Reading a binder's contacts on a putative endonuclease

The surface that the binder covers belongs to a putative endonuclease from Gammaproteobacteria. It is strongly charged, mostly positive with a few acids, and has small greasy patches between the charges. The binder is a minibinder, a small bundle of helices. Every structure and every binding effect described here is computed; none has been measured.

Target sequence: MEKEAACQWHLYVIEMANGALYTGITTDVERRLAEHRAGRGAKALRGKGPLQLVYQQAVGDRGEALRLEAGVKRLSAQGKRRWMAERRVKA

Starting design: SLKAYFSKLFDASPESALDKMKALAEELVANNDVEGIREFKSSMLEFFIENSKNGSEAQNAFFASKEGIRKFEDFRDDVSDLVFEFLEAHQ

In silico complex, binder last:
């Protein structure tokens, strides 16, 4: 927890109650999800619960995570769902 | 360049650097400066990606702390929402 080991950033996707998707990065998915659920995280997620974690993956260092996040955020909602579905099948 | 400006901000004060970067993004959006926001997005990504591997002492210390990680996660959520929403509206 105290170490920000340079290689353990994660990308995650949260589904809001209305079905909308939110993409983010963090070093600790459980902590960040709890922050969002408590209203201490992203403004866009406040009041949008229940929040469901629908995807996460380890990525690597901060730069790699940022690059992946930027790519996923460019996708439409349908594009994000397709992107996640492709990865779930491979897993 | 914006990358050089960001590096200078972080060397002076990592906490205020994030606030100043966010304020710049907010100003560009308020001015409806589409190309400015595109440049901000690419320069910010390049800056953080490069500095995940080649960060200054100030940057490394900031990202080694839990507080720094937390502030960066909030910065990313706030700025990402602002920038991607703006660009999507102007595509």
């Amino acid at each position: 927890m105290e170490k920000e080991a340079a290689c353990q950033w994660h990308l995650y996707v949260i589904e809001m109650a209305n079905g909308a998707l939110y993409t983010g990065i963090t070093t600790d998915v459980e902590r960040r999800l709890a922050e969002h659920r408590a209203g201490r995280g992203a403004k866009a997620l406040r009041g949008k619960g229940p929040l469901q974690l629908v995807y996460q993956q380890a990525v690597g260092d901060r730069g790699e995570a940022l690059r992946l996040e930027a790519g996923v955020k460019r996708l439409s909602a349908q594009g994000k769902r397709r992107w996640m579905a492709e990865r779930r099948v491979k897993a | 360049s914006l990358k050089a400006y960001f590096s200078k901000l972080f060397d002076a004060s990592p906490e205020s650097a994030l606030d100043k970067m966010k304020a710049l993004a907010e100003e560009l959006v308020a001015n409806n400066d589409v190309e400015g926001i595109r440049e901000f997005k690419s320069s910010m990504l390049e800056f953080f990606i490069e500095n995940s591997k080649n960060g200054s002492e100030a940057q490394n210390a900031f990202f080694a702390s839990k507080e720094g990680i937390r502030k960066f996660e909030d910065f990313r959520d706030d700025v990402s929402d602002l920038v991607f929403e703006f660009l999507e509206a102007h595509q």

In the starting model, helix 5 of the binder lies across the target's R31, R32 and E35 on one side and its L66, E69 and K73 on the other. Binder residues E73, D74 and D77 form salt bridges with the target's arginines, while F72 rests on the target's W9, R62 and L66. Helix 3 adds L45, F48 and I49 against L66 and its neighbors, and F63 on helix 4 covers R62. This is the first working design. Each mutant below is compared with the working design of its moment.

Problem: What happens with the mutant E39->A + N51->L + R70->K, two mutations on helix 3 and one on helix 5?

Solution: Predicted binding is improved, and all three mutations enter the working design. Residue 39 has no steady target contact before or after. N51 loses a backbone hydrogen bond to the target's R62. R70 pairs with the target's E35; K70 still lies against E35 and adds a side-chain hydrogen bond to the backbone of R40. That new bond may help, but the three mutations are not separated.

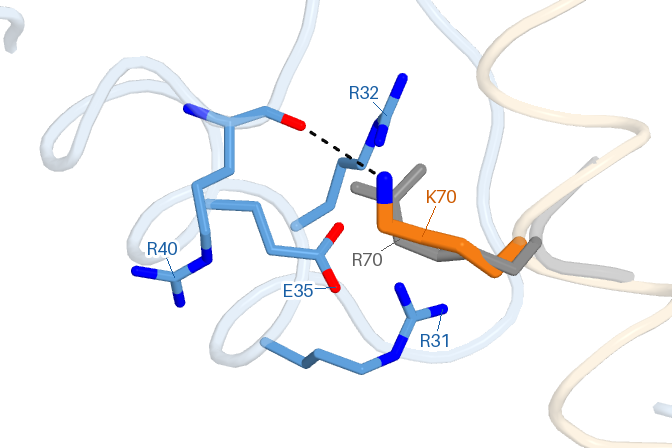
Close-up of R70->K with the target's R31, R32, E35 and R40; the old side chain is gray, the new one orange and the target's residues blue. These views use one predicted model apiece and draw its polar contacts as dashes; the discussion ignores those that don't recur across predictions.

Problem: Can helix 5 take two greasier side chains, in the mutant R76->F + D81->I?

Solution: This mutant is predicted to be deleterious, and the working design stays as it is. R76 lies on the target's L66 and forms a salt bridge with E69. F76 keeps both neighbors and reaches I25, but cannot pair with E69's charge. I81 still touches A44 and adds Y22, while nearby S80 loses its hydrogen bond to K73. The contacts do not show which mutation costs more.

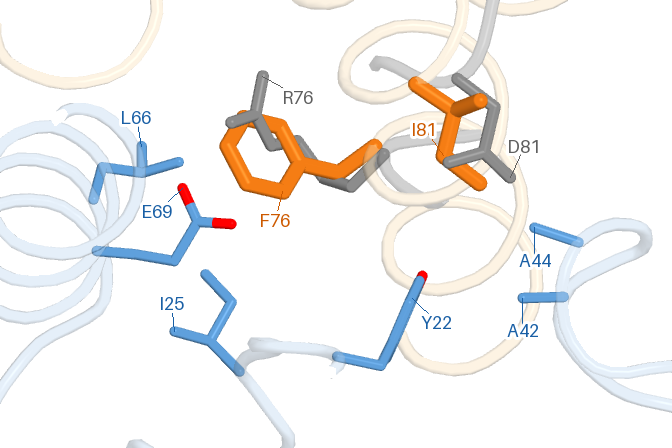
Close-up of R76->F and D81->I with the target's Y22, I25, A42, A44, L66 and E69.

Problem: If arginine returns to helix 5 and a small polar residue enters helix 4, how does the mutant A61->S + K70->R fare?

Solution: It ranks worse and is set aside. Residue 61 touches nothing steadily in either version. R70 regains a salt bridge with the target's E35 but gives up K70's hydrogen bond to the backbone of R40, and I49 no longer rests on L66. Since the charge at position 70 is unchanged, charge alone cannot explain the drop.

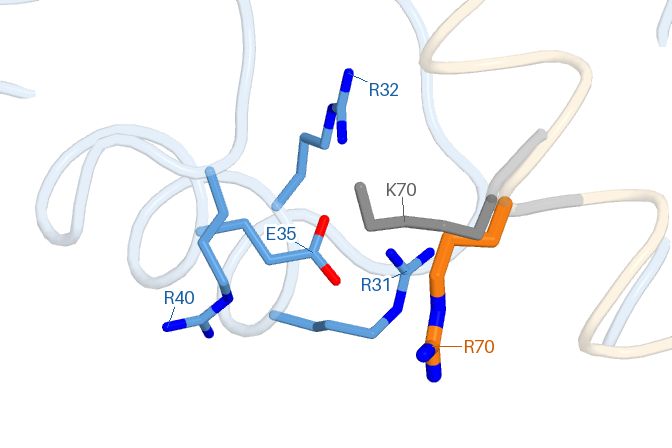
Close-up of K70->R with the target's R31, R32, E35 and R40.

Problem: What does the mutant E73->R + R76->M do, reversing one charge on helix 5 and removing another?

Solution: Computed binding goes down by a large margin, so neither mutation is kept. E73 sits against the target's W9, T26 and R32, with a salt bridge to R31 and hydrogen bonds to T26 and the backbone of T27. R73 keeps the packing and pairs with E35, but now lies close to R32, a like charge. That repulsion is a likely cause. M76 also loses the salt bridge with E69, so the blame may be shared.

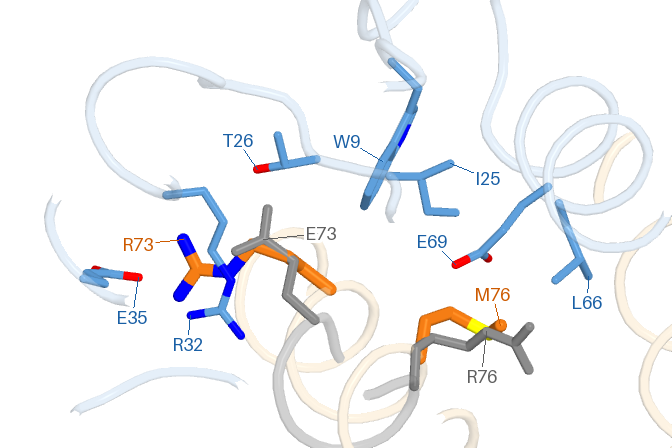
Close-up of E73->R and R76->M with the target's W9, I25, T26, R32, E35, L66 and E69.

Problem: How does lysine do at position 73, in the mutant E57->D + I69->V + E73->K?

Solution: It is predicted to impair binding severely, and the working design is unchanged. E57, on helix 4, has no steady target contact, while I69, on helix 5, rests on the target's T27. The model gives no trustworthy placement for the mutant, so its new contacts cannot be read. Lysine would bring a positive charge to the place where E73 pairs with R31, which probably hurts.

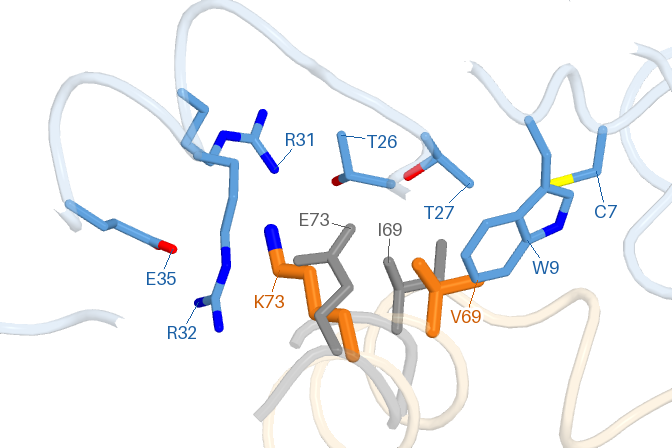
Close-up of E73->K and I69->V with the target's C7, W9, T26, T27, R31, R32 and E35.

Problem: Could a large aromatic residue serve at position 73, in the mutant F48->Y + F63->D + E73->W?

Solution: Predicted binding is much reduced, and nothing is carried forward. Before the change, F48 only grazes the target's L66, F63 covers R62, and E73 holds its network around R31. Afterward the modelled pose is too uncertain to read. Tryptophan has no charge to pair with R31, a plausible part of the loss, but the other two mutations could also contribute.

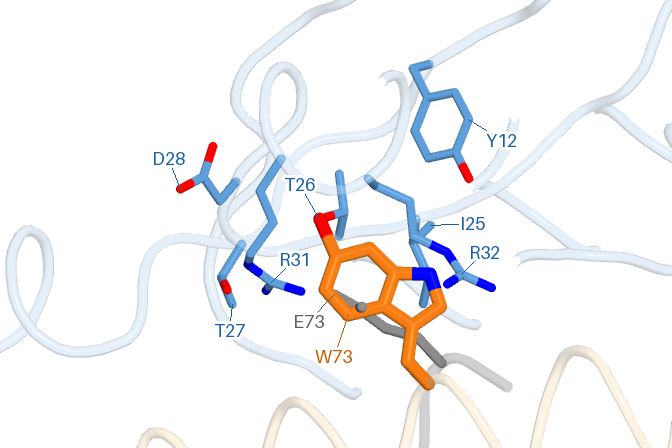
Close-up of E73->W with the target's Y12, I25, T26, T27, D28, R31 and R32.

Problem: Is a small polar residue enough at position 73, in the mutant E57->R + A61->H + E73->S?

Solution: No: the mutant is predicted to be strongly deleterious and is dropped. Residues 57 and 61 have no steady target contact in either version. S73 keeps only faint touches to the target's W9, I25, T26 and R32, and E73's salt bridge and hydrogen bonds are gone. The likeliest reason is that serine is too short and uncharged to replace glutamate, though its companions are not ruled out.

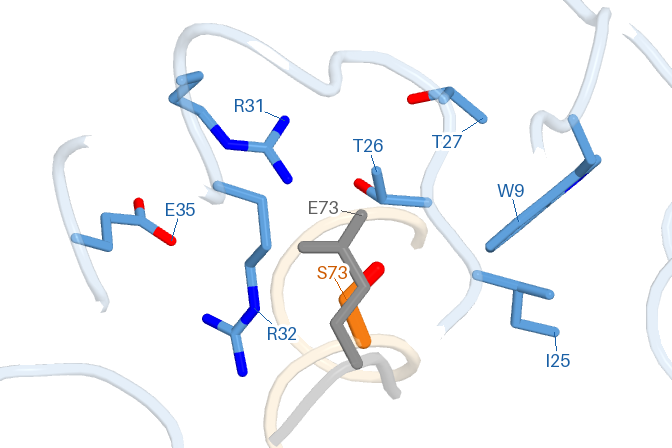
Close-up of E73->S with the target's W9, I25, T26, T27, R31, R32 and E35.

Problem: What follows from three mutations on helix 4, in the mutant E57->G + N60->S + F63->M?

Solution: The mutant ranks worse, so F63 and its neighbors stay. Positions 57 and 60 make no steady contact. M63 still covers the target's R62 and even gains a backbone hydrogen bond to it. On helix 3, I49 shifts from L66 to G63 and S52 no longer lies on R62. With contacts both gained and lost, the model does not explain the result clearly.

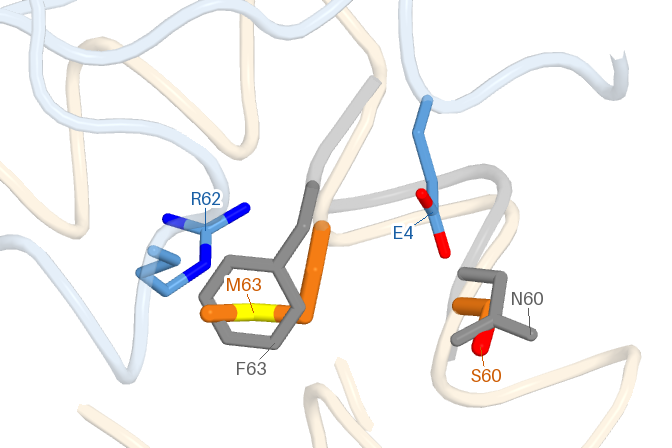
Close-up of F63->M and N60->S with the target's E4 and R62.

Problem: Position 76 is tested again, now with a tyrosine. What does the mutant L18->I + R76->Y do?

Solution: Computed binding goes up, and both mutations join the working design. I18, on helix 2, touches nothing steadily, as L18 did. Y76 stays on the target's L66 but gives up R76's salt bridge with E69. Other contacts fade too, including F72 on L66 and the hydrogen bond from D77 to Y22. The listed contacts therefore do not account for the gain; an aromatic ring on a greasy leucine is at least a sensible match.

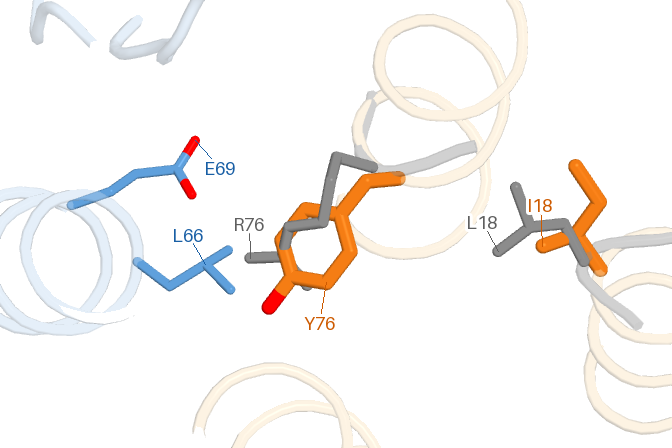
Close-up of R76->Y and L18->I with the target's L66 and E69.

Problem: Do close relatives of the original residues work, in the mutant F48->I + F72->L + D74->E?

Solution: They are predicted to be far worse together, and all three are rejected. I48 sits more firmly on the target's L66. L72 keeps W9 but loses R62, and E74 only grazes R32, where D74 forms a salt bridge. Leucine's lack of a flat ring may leave R62 less covered, but the mutant does not separate that from the change at 74.

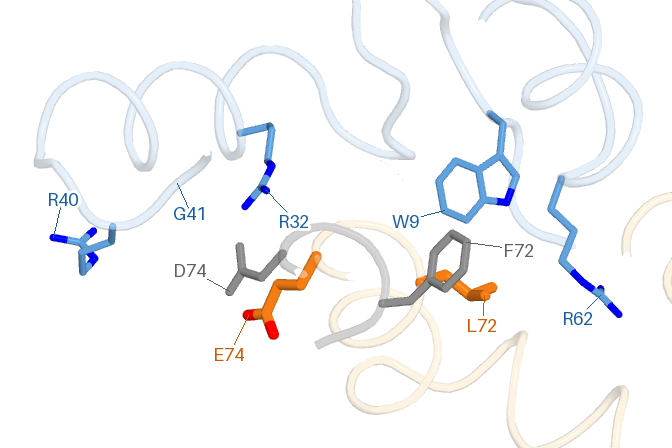
Close-up of F72->L and D74->E with the target's W9, R32, R40, G41 and R62.

Problem: What is the effect of adding acid away from the contacts, in the mutant D11->E + N60->D?

Solution: Predicted binding is unchanged, and the working design stays as it was. Residue 11 on helix 1 and residue 60 on helix 4 have no steady target contact before or after. A flat result fits mutations this far from the interface.

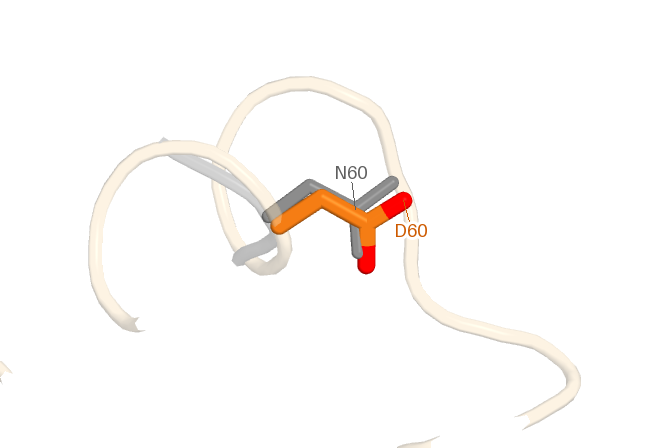
Close-up of N60->D, with no target residue close enough to be drawn.

Problem: With tyrosine now at 76, how does the mutant E73->K + Y76->F behave?

Solution: It is predicted to be highly deleterious and is discarded. In the working design E73 now forms salt bridges with both R31 and R32 of the target, and Y76 rests on L66. The mutant has no dependable modelled pose. Placing lysine's positive charge by two arginines is the probable problem; the effect of F76 cannot be judged from this pair.

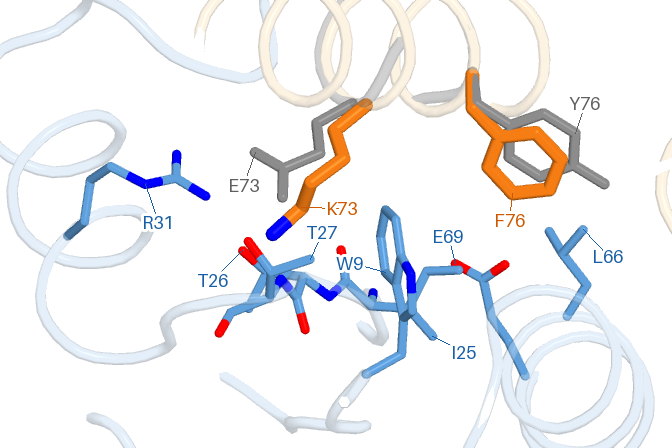
Close-up of E73->K and Y76->F, laid onto the earlier design's pose, with the target's W9, I25, T26, T27, R31, L66 and E69.

Problem: And what if lysine at 73 comes with a longer acid beside it, in the mutant F48->M + E73->K + D74->E?

Solution: Binding is again predicted to fall sharply, and the working design is retained. F48 barely meets the target's R62 and L66, whereas E73 and D74 both form salt bridges with its arginines. The mutant's placement is too uncertain to show what replaces them. Lysine's like charge near R31 and R32 is a reasonable suspect, not a proven one.

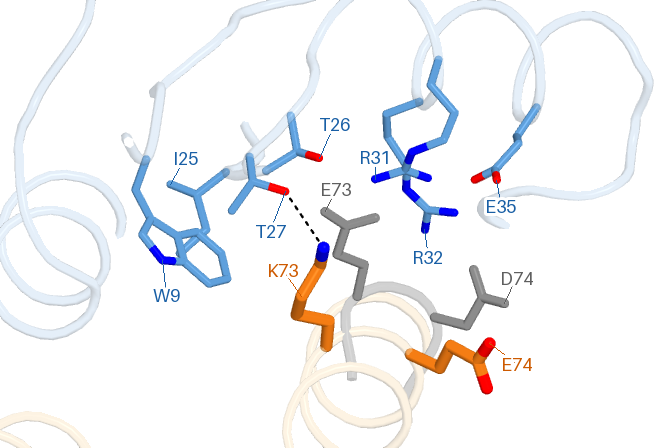
Close-up of E73->K and D74->E with the target's W9, I25, T26, T27, R31, R32 and E35.

Problem: What comes of changing residues at the edge, in the mutant P14->V + S42->K + F84->D?

Solution: The mutant ranks better, and its three mutations are carried forward. V14 on helix 2 and K42 on helix 3 have no steady target contact, and neither did the residues they replace. F84, near the end of helix 5, has no steady contact either, while D84 lightly touches the target's K73. The opposite charges could help a little there, but the contacts are too thin to assign credit.

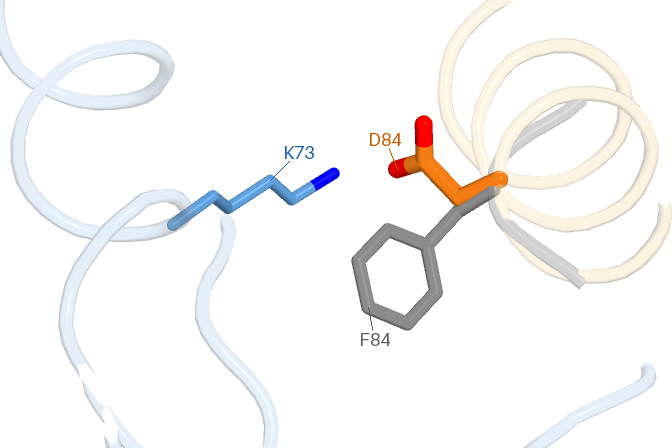
Close-up of F84->D with the target's K73.

Problem: Can a positive residue replace an acid farther along helix 5, in the mutant D74->E + D77->K?

Solution: Computed binding drops heavily, and both aspartates stay. K77 is not short of contacts: it pairs with the target's E69, touches Y22 and A42, and hydrogen-bonds to the backbone of T23. But D77's salt bridge with R32 is gone, and E74 only brushes R32. Losing acid beside that arginine probably outweighs the new contacts.

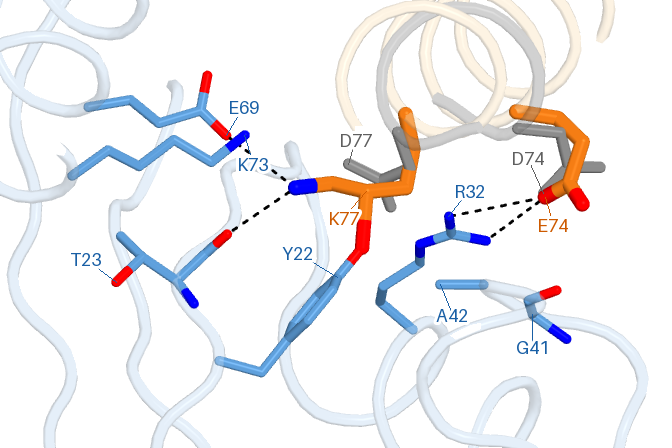
Close-up of D77->K and D74->E with the target's Y22, T23, R32, G41, A42, E69 and K73.

Problem: What if the acids there are removed instead, in the mutant D74->P + D77->S + D78->E?

Solution: This too is predicted to be far worse, and no mutation is kept. P74 has no steady contact, S77 only skims the target's I25 and R32, and E78 loses the contacts D78 made with K43. R32 thus loses two salt bridges, a likely reason for the fall, though the share of each mutation is unknown.

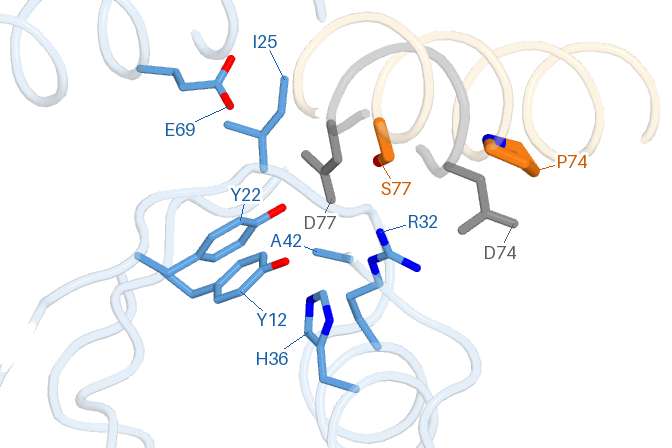
Close-up of D77->S and D74->P with the target's Y12, Y22, I25, R32, H36, A42 and E69.

Problem: What does the mutant A64->R + E73->G + D78->E do, with no side chain left at position 73?

Solution: Predicted binding is greatly reduced, and the working design stands. R64, on helix 4, settles on the target's C7, and E78 forms a salt bridge with K43. G73, however, barely reaches R32, and all of E73's salt bridges and hydrogen bonds vanish. Glycine has no side chain to supply them, which plausibly outweighs the gains.

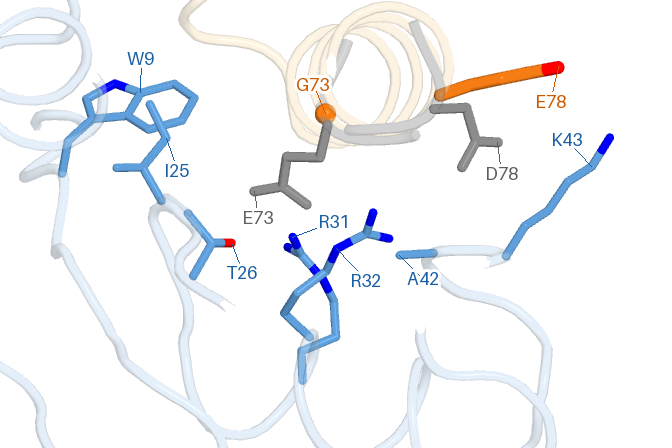
Close-up of E73->G and D78->E with the target's W9, I25, T26, R31, R32, A42 and K43.

Problem: Does position 70 need its charge, as tested by the mutant K22->R + K70->M?

Solution: Apparently not much: the mutant is predicted to be neutral, and the working design keeps both lysines. R22, on helix 2, stays near the target's K43, a like charge, just as K22 does. M70 gives up the salt bridge with E35 and the hydrogen bond to the backbone of R40, and lies on R31 instead. Moving away from nearby R32's like charge may offset those losses.

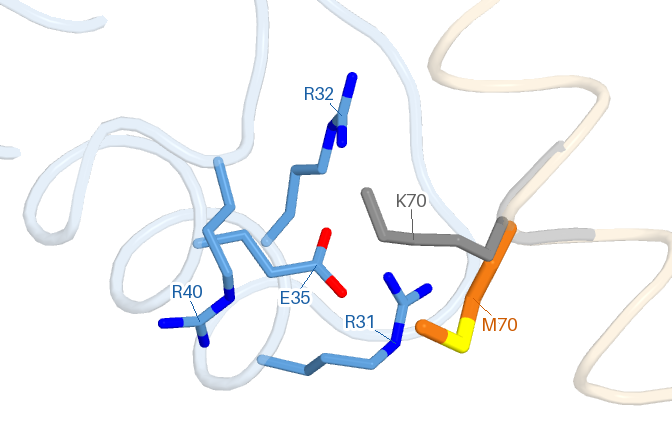
Close-up of K70->M with the target's R31, R32, E35 and R40.

The best design is therefore the working design reached with P14->V + S42->K + F84->D, which also carries E39->A, N51->L, R70->K, L18->I and R76->Y. Its predicted binding is far better than that of the starting design, and its modelled interface is confident.

Best design: SLKAYFSKLFDASVESAIDKMKALAEELVANNDVEGIRAFKKSMLEFFIELSKNGSEAQNAFFASKEGIKKFEDFYDDVSDLVDEFLEAHQ

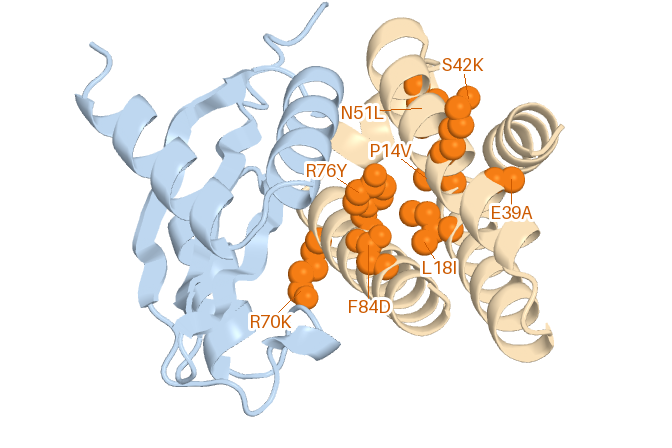
The whole complex, with the target pale blue, the binder pale orange and the side chains that differ from the start shown as orange spheres.

What does this target want from a binder? Above all, the predictions favor acid on helix 5 facing the target's R31 and R32. Glutamate at 73 is the clearest case: arginine, lysine, tryptophan, serine and glycine all come with large predicted losses, though always alongside other mutations. Aspartate is favored at 74 and 77, where every mutant tried also falls far, again in company. Even glutamate at 74 fares badly, so the length of the acid may matter. Aspartate at 78, beside K43, is worth keeping, with less certainty.

Between the charges, the target takes greasy and aromatic side chains. Phenylalanine at 72 covers W9 and R62, and phenylalanine at 63 covers R62; the replacements tried for each rank worse, though never alone. L45 and I49 rest on L66 and were not varied. Tyrosine at 76 is favored over the original arginine, within a pair. Position 70 is more tolerant: lysine and methionine come out about equal, while arginine ranks worse.

What the predictions advise against is positive charge at 73 or 77, and the loss of acid near R31 and R32. New contacts elsewhere do not make up for that loss in any mutant tried here.